# Substitutions in a minibinder against lipoprotein LpqH

The target is lipoprotein LpqH from Corynebacterium.

Target sequence: MTTSTFTRIIATGIALSCALSGCTKQEATGNQEEASQATASAIPHNATQQQESTGSAYLNGYQILPAGTHAVCSTFGETRTVIIGDMPSKNAASFIMDGRGVRALSIADAEDSVEFTEYTVPVQVTHENGILTVSGQAEGTRMLSGKSQLLPMTFVVSVACP

Starting binder: DVHLRAVFFQLQVNARAEARLTGNPDVARMLKKIKEAEKAAAAADDKGALRILEELKKELNEKFGGDPEYKKFVEMANVLLDIGIEHLRKKMQ

Predicted structure:
């Protein structure tokens, strides 16, 4: 969608869809499971828990995803899955980890990417005050002018994730 | 299903980067199939998504598995495909 077109939308405020009775209906969307808070309590406590949140990412010391970037965090058992950014064609960070470490991670900007799997890269993990941070150094790929080269890159990824 | 979304997200980043770098139409076609699997999963067609991922894994290894220029692409994609396949199989029982 073109950004210029939704300028009008702001004026409508579609608030009518949600403002009133709490948009009882479609508003249950997101975690359409809002109503299911009660029903979800019947689910084993190792069930999948998903949260919209925010995060940030640094690649080679440069902040490629600013603080407050939209993120999603999901926990199932010991597995924690994170996506920061909404579009894989732009600056993006995502990882899947568990008690052994990072099973898969991908962090990219326009020129550089770090991707690794299978716990092959040792990472530092902190989880304090609801902020999960994964950092380390790994071989990355730099793509400039149609050429690629492999070089060590540093990364720091943070996400609000209970 | 954030776990599958992360798998598809990372598969797309990997394949798009490789398609840009190489211009290889087979990689571009694989990127299209990744998006088809994502669409199937979003429509709750887990069997369709699983079938496409299994097909992608076979094609990936047949076309690129012995090619050193695609080594990193293949390694990353294989693990992501395995994660997605494992997840879908578990979800379906």
């Amino acid at each position: 969608m073109t950004t210029s077109t939704f300028t009008r939308i702001i004026a409508t405020g579609i608030a009518l869809s949600c403002a009133l009775s709490g948009c009882t209906k479609q508003e249950a969307t997101g975690n359409q499971e809002e109503a299911s808070q009660a029903t979800a309590s019947a689910i084993p406590h190792n069930a999948t828990q998903q949260q919209e949140s925010t995060g940030s990412a640094y690649l080679n010391g440069y902040q490629i995803l600013p603080a407050g970037t939209h993120a999603v965090c999901s926990t199932f058992g010991e597995t924690r899955t994170v996506i920061i950014g909404d579009m894989p064609s732009k600056n993006a960070a995502s990882f899947i980890m568990d008690g052994r470490g990072v099973r898969a991670l991908s962090i990219a900007d326009a020129e550089d990417s770090v991707e690794f799997t299978e716990y092959t890269v040792p990472v530092q993990v902190t989880h304090e005050n609801g902020i999960l941070t994964v950092s380390g150094q790994a071989e990355g790929t730099r793509m400039l002018s149609g050429k690629s080269q492999l070089l060590p890159m540093t990364f720091v990824v943070s996400v609000a994730c209970p | 299903d954030v776990h599958l979304r992360a798998v598809f997200f990372q598969l797309q980043v990997n394949a798009r980067a490789e398609a840009r770098l190489t211009g290889n139409p087979d990689v571009a076609r694989m990127l299209k199939k990744i998006k088809e699997a994502e669409k199937a999963a979003a429509a709750a067609d887990d069997k369709g998504a699983l079938r496409i991922l299994e097909e992608l894994k076979k094609e990936l290894n047949e076309k690129f598995g012995g090619d050193p220029e695609y080594k990193k692409f293949v390694e990353m994609a294989n693990v992501l495909l395995d994660i997605g396949i494992e997840h879908l199989r578990k979800k379906m029982q």

All structures and binding effects described here are computed predictions, and measurements at the bench might tell a different story.

1. R5Q with L21I leaves predicted affinity about where it starts. Both sit in binder helix 1. Arg5 lies against target Ile83, which Gln5 only grazes, and Ile21 gives up the contact Leu21 makes with target Ser148. These contacts seem to contribute little at this stage, and the starting design remains the running best.

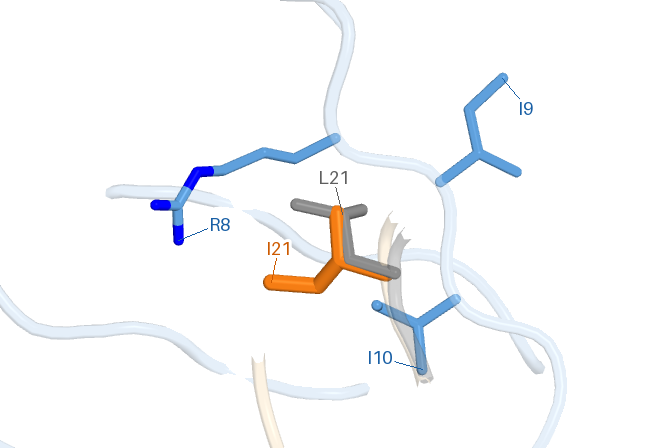
L21I is shown with the old binder overlaid on the new pose, the old side chain in gray, the new one in orange and target Arg8, Ile9 and Ile10 in blue. In every panel, a dashed line is a polar contact in that particular model; the discussion ignores those that don't recur across predictions.

2. K33A, in binder helix 2, makes no appreciable difference in silico. Neither lysine nor alanine has a lasting contact with the target here. Helix 1 loses its contacts with target Pro88 and Ser89, which suggests they are dispensable. The substitution is not kept.

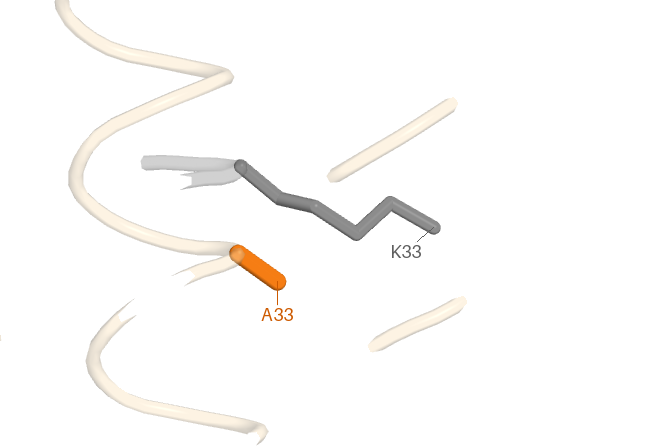
K33A is shown with no target residue near enough to be drawn.

3. With A6V, the variant is expected to bind about as well as the running best. Binder Ala6 rests on target Ile83 and Ile96, and valine additionally reaches Thr81 and Ser94. Its helix 1 neighbor His3 loses target Ile96, however, so the extra bulk may simply redistribute the packing. Ala6 stays.

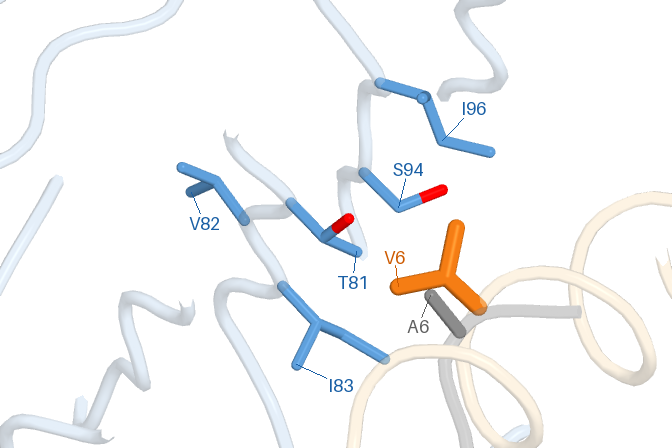
A6V is shown with target Thr81, Val82, Ile83, Ser94 and Ile96.

4. V2M gives a poorer predicted binder and is dropped. At the start of helix 1, Val2 fits against target Gln50, Val72, Ser74 and Thr81. Methionine keeps all of these and adds Ile83, so the contacts alone do not explain the loss. Possibly a compact side chain suits this strand surface better than a long, flexible one.

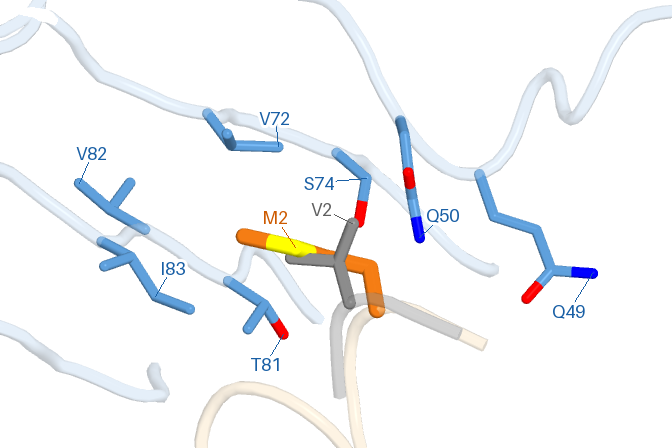
V2M is shown among target Gln50, Val72, Ser74, Thr81 and Ile83.

5. Predicted affinity rises with E75K and M76K together. These helix 4 positions face an acidic stretch of the target. Glu75 only brushes target Thr117, whereas Lys75 lies against Thr117 and Glu118. Met76 rests on target Glu115, Phe116 and Thr117; Lys76 forms a salt bridge with Glu115 and hydrogen bonds to Ser106 and the backbone of Leu105 and Phe116. A better match to this polar, negative surface is the likely reason, though neither substitution can be credited alone. Both enter the running best.

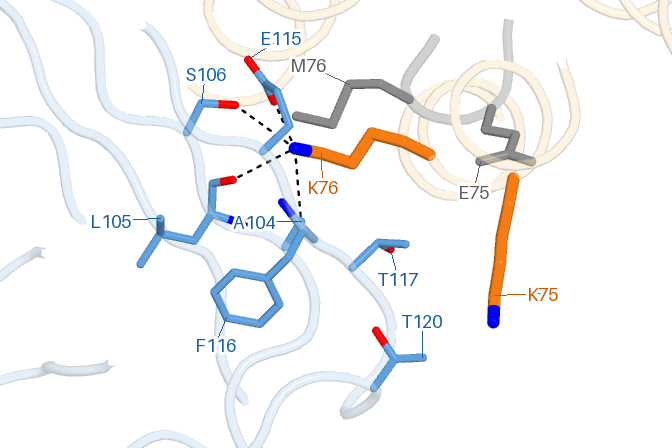
E75K and M76K are shown with target Leu105, Ser106, Glu115, Phe116 and Thr117.

6. Q10M outperforms the new running best in silico and is carried forward. In the middle of helix 1, Gln10 hydrogen bonds to target Ser94, Ser106 and the nearby backbone. Methionine gives up those bonds but keeps the packing against Ser94, Ala104, Leu105 and Ser106 and extends it to Phe95 and Ile96. Covering this partly nonpolar patch probably repays the loss. Elsewhere, binder Arg16 gains a hydrogen bond to the backbone of target Asp109, and binder Leu80 meets target Thr117.

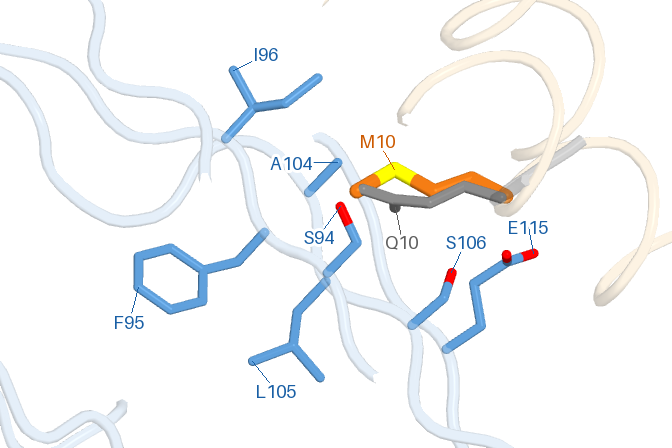
Q10M is shown against target Ser94, Phe95, Ile96, Ala104, Leu105 and Ser106.

7. M10N with K76N leaves predicted affinity essentially unchanged. Binder Asn10 trades methionine's broad packing for hydrogen bonds to target Ser94 and Ser106. Binder Lys76, which in the running best now simply rests on target Glu115 and Thr117, gives way to an asparagine that hydrogen bonds to Thr117. Short polar side chains may be workable at both sites, or one substitution may offset the other. Neither is kept.

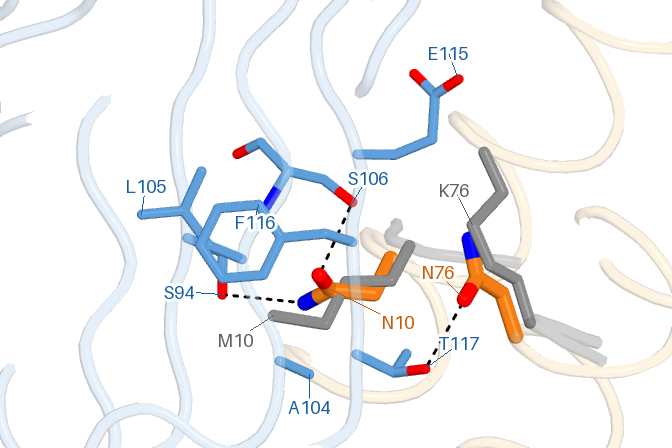
M10N and K76N are shown with target Ser94, Ser106, Glu115, Phe116 and Thr117.

8. The R16H variant is neither a better nor a poorer predicted binder. In helix 1, histidine preserves arginine's contact with target Met143 but not its hydrogen bond to the Asp109 backbone. The salt bridge that binder Lys75 now makes with target Glu118 also goes, so neither polar interaction appears essential. Arg16 stays.

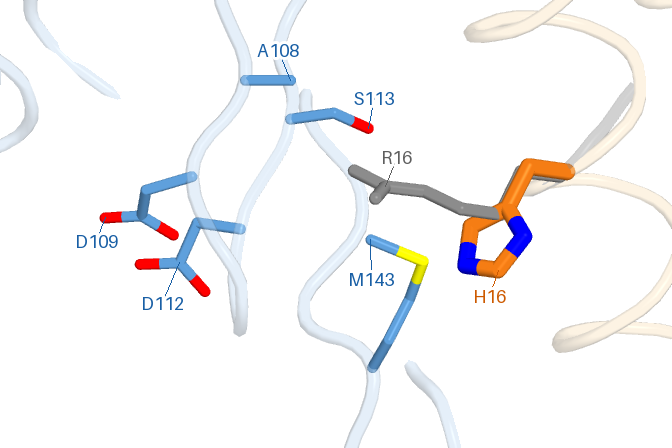
R16H is shown near target Ala108, Asp109, Asp112, Ser113 and Met143.

9. Predicted affinity falls when V13I is combined with K76L, and both are discarded. Binder Val13 touches target Ser106 and Glu115, while isoleucine shifts to Ala108 and Glu115. Leu76 covers target Glu115, Phe116 and Thr117, putting a nonpolar group beside a carboxylate. Further along helix 1, Arg16, Arg20 and Leu21 lose their respective contacts with target Met143, Leu144 and Thr141. Either the chemical mismatch or this loosening could be responsible.

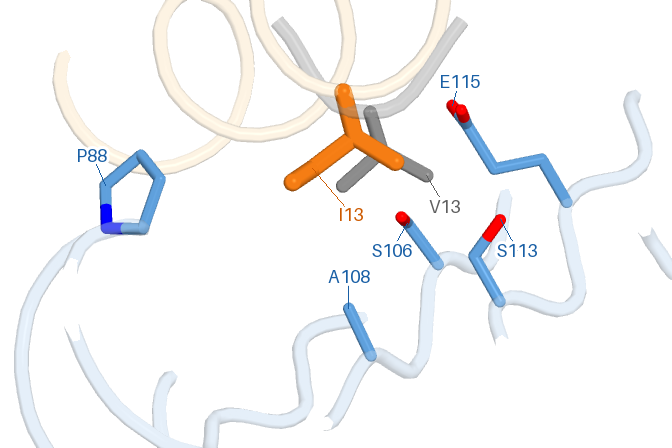
V13I is shown with target Pro88, Ser106, Ala108, Ser113 and Glu115.

10. V2L with V13I underperforms in silico, so the running best keeps both valines. Binder Leu2 loses target Gln50 and picks up Cys73, while Ile13 leaves target Glu115 for Pro88 and Ala108. Binder Arg16 and Arg20 again let go of target Met143 and Leu144. Larger side chains may disturb the seating of helix 1, although the effects of the two substitutions cannot be separated.

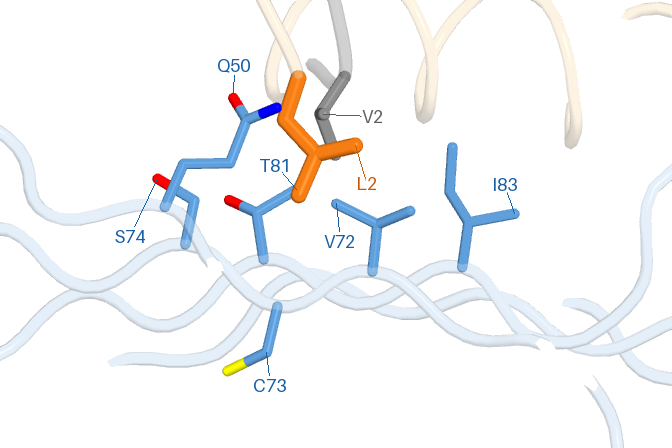
V2L is shown among target Gln50, Val72, Cys73, Ser74, Thr81 and Ile83.

11. The variant carrying M10V and N14R is expected to be a much weaker binder and is dropped. Val10 reaches only target Leu105 and Ser106, abandoning Ser94, Phe95, Ile96 and Ala104. A helical turn away, Arg14 forms a salt bridge with target Glu115, which Asn14 scarcely reaches, but this does not rescue the variant. Lost packing at position 10 is a plausible cause, since valine, unlike asparagine, offers no side-chain hydrogen bonds in exchange. The arginine may also contribute.

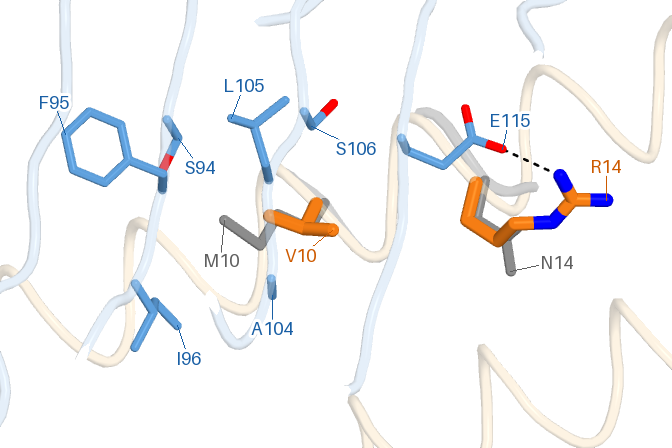
M10V and N14R are shown with target Ser94, Phe95, Ile96, Leu105, Ser106 and Glu115.

12. With K75E and K76W, predicted affinity is far lower. Returning binder position 75 to glutamate removes the salt bridge to target Glu118 and leaves only a glancing contact with Thr117. Trp76 touches target Glu115 and Thr117 as lysine does, but with a bulky, uncharged ring. Together they probably make helix 4 a poor partner for this acidic stretch. Both lysines stay.

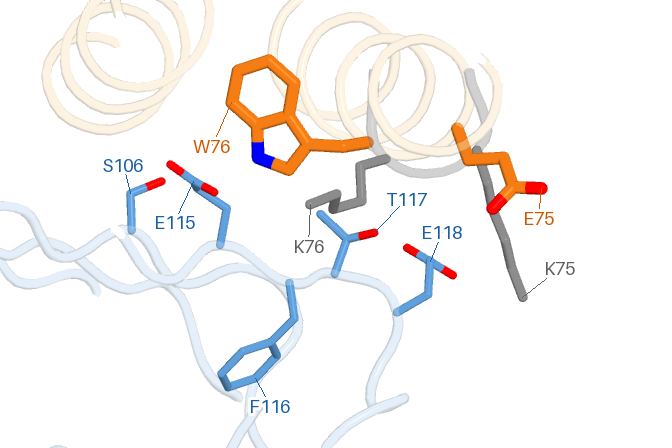
K75E and K76W are shown with target Ser106, Glu115, Phe116, Thr117 and Glu118.

13. R5G performs on a par with the running best in silico. Binder Arg5 leans on target Ile83, whereas glycine only skims Ile83 and Met87. Removing the whole side chain has little effect, which suggests a minor role for it at the interface. The substitution is not adopted.

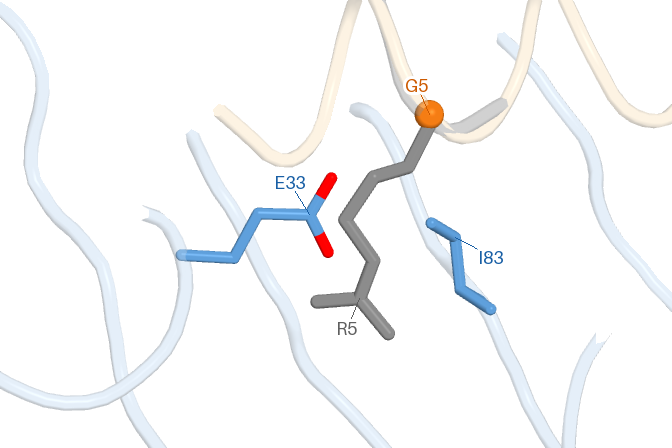
R5G is shown with the old binder overlaid on the new pose, alongside target Glu33 and Ile83.

14. Predicted affinity holds steady with R16F. The binder's new ring keeps the contact with target Met143, the hydrogen bond to the Asp109 backbone disappears, and the binder shifts on the target. As with histidine, arginine's charge seems unnecessary here, but the running best is unchanged.

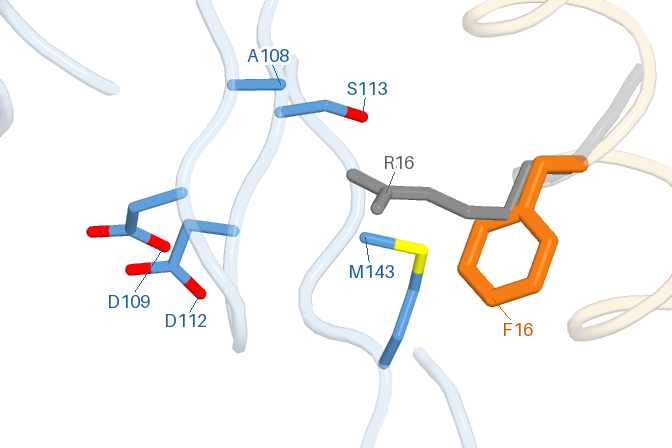
R16F is shown near target Ala108, Asp109, Asp112, Ser113 and Met143.

15. V7W with K76N makes a poorer predicted binder and is set aside. In helix 1, Val7 just reaches target Ile96, while tryptophan finds no stable partner. Binder Asn76 again hydrogen bonds to target Thr117, and helix 1 loses contacts with target Phe95, Met143 and Leu144. Suspicion falls on the tryptophan because K76N is tolerated in variant 7, though it has a different companion there.

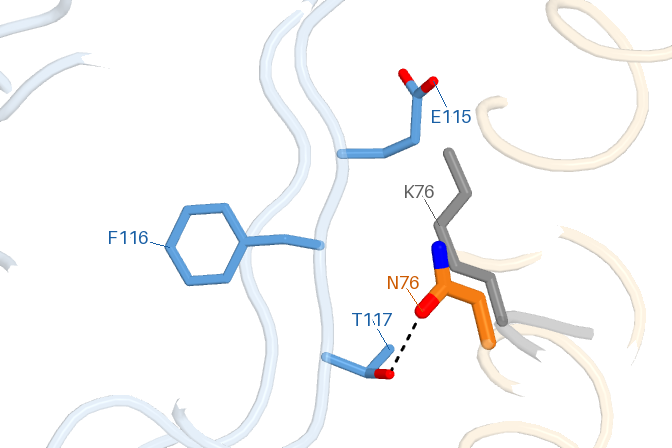
K76N is shown with target Glu115, Phe116 and Thr117.

16. H3L and R5E together have no clear effect on predicted affinity. Binder position 3 exchanges a hydrogen bond to target Thr81 for nonpolar contact with Ile96, which may be an even trade. Glu5, like glycine before it, makes only slight contact with target Ile83 and Met87. Neither substitution is carried forward.

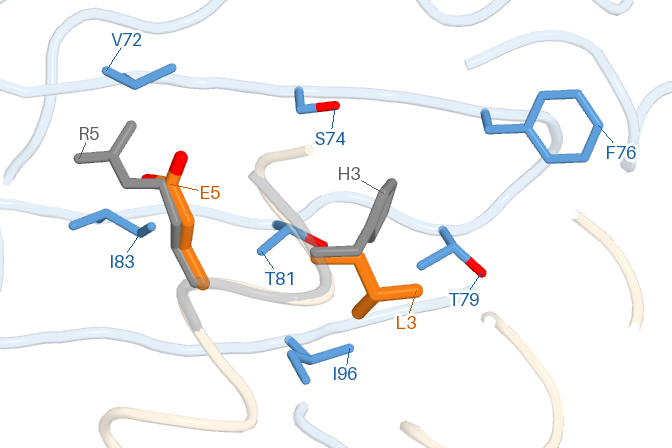
H3L and R5E are shown with target Ser74, Thr79, Thr81, Ile83 and Ile96.

17. A17L is expected to be a weaker binder than the running best. Binder Ala17 sits against target Thr141, and leucine also reaches Met143. In the process, binder Arg16 loses target Met143 and moves its hydrogen bond from Asp109 to the Pro88 backbone, while Arg20 loses its bond to the Leu144 backbone. The larger side chain seems to displace its helix 1 neighbors, and alanine is retained.

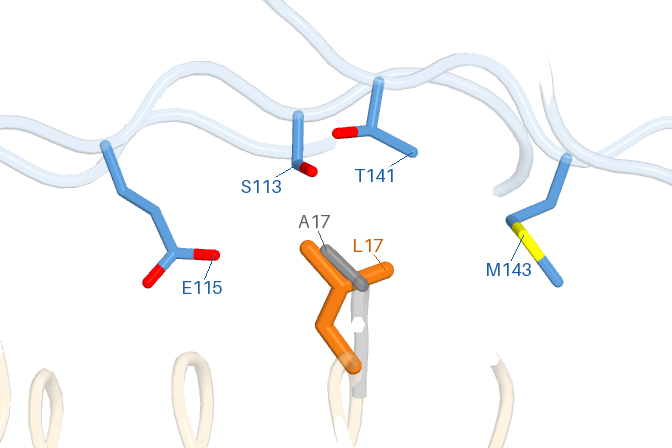
A17L is shown with target Ser113, Glu115, Thr141 and Met143.

18. R16F with K76D roughly matches the running best in silico and is not kept. Binder Phe16 again rests on target Met143. Asp76 brings a negative charge close to target Glu115, but hydrogen bonds to Thr117. Binder Lys72 and Lys75 lose their salt bridges to target Glu139 and Glu118, while Lys72 gains a bond to the Glu115 backbone. The new hydrogen bonds may compensate, and the result suggests that polarity matters more than positive charge at position 76.

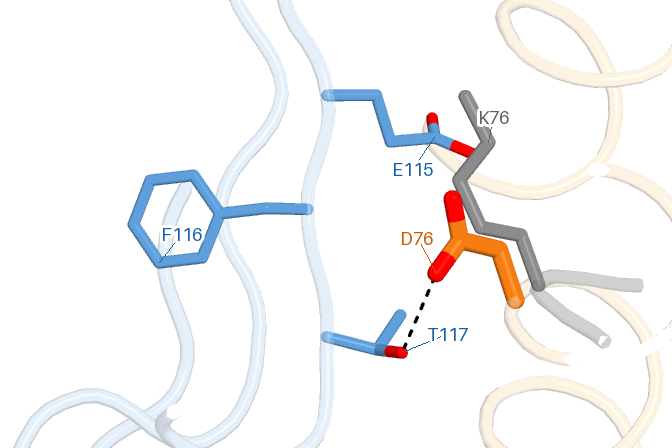
K76D is shown with target Glu115, Phe116 and Thr117.

The best design overall is variant 6, which carries Q10M, E75K and M76K. Its predicted affinity is far higher than that of the starting binder, and its interface is modelled with confidence.

Final binder: DVHLRAVFFMLQVNARAEARLTGNPDVARMLKKIKEAEKAAAAADDKGALRILEELKKELNEKFGGDPEYKKFVKKANVLLDIGIEHLRKKMQ

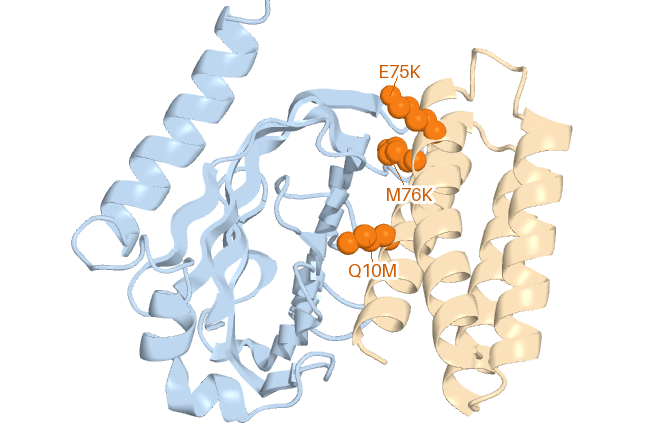
The final complex is shown with the target in pale blue, the binder in pale orange and the side chains that differ from the start as orange spheres.

The predictions favor a binder that lays helix 1 closely across the target's strands. Met10 covers target Ser94 to Ile96 and Ala104 to Ser106, beside the broad contact made by binder Phe9, and it is the only substitution shown to raise predicted affinity by itself. Asparagine is tolerated there in one pairing, while valine appears in a much poorer predicted binder. Small side chains are favored at binder Val2 and Ala17, and less certainly at Val7 and Val13. Binder positions 5 and 16 accept quite varied chemistry.

On helix 4, the predictions favor the lysine pair at 75 and 76, facing target Glu115, Thr117 and Glu118, although a short polar residue at 76 that hydrogen bonds to Thr117 can serve in some combinations. They argue against large nonpolar residues at 76 and perhaps glutamate at 75, on evidence from paired substitutions only. They also disfavor added bulk on helix 1 that costs binder Arg16 and Arg20 their contacts with target Met143 and Leu144, even when the new side chain itself touches more of the target.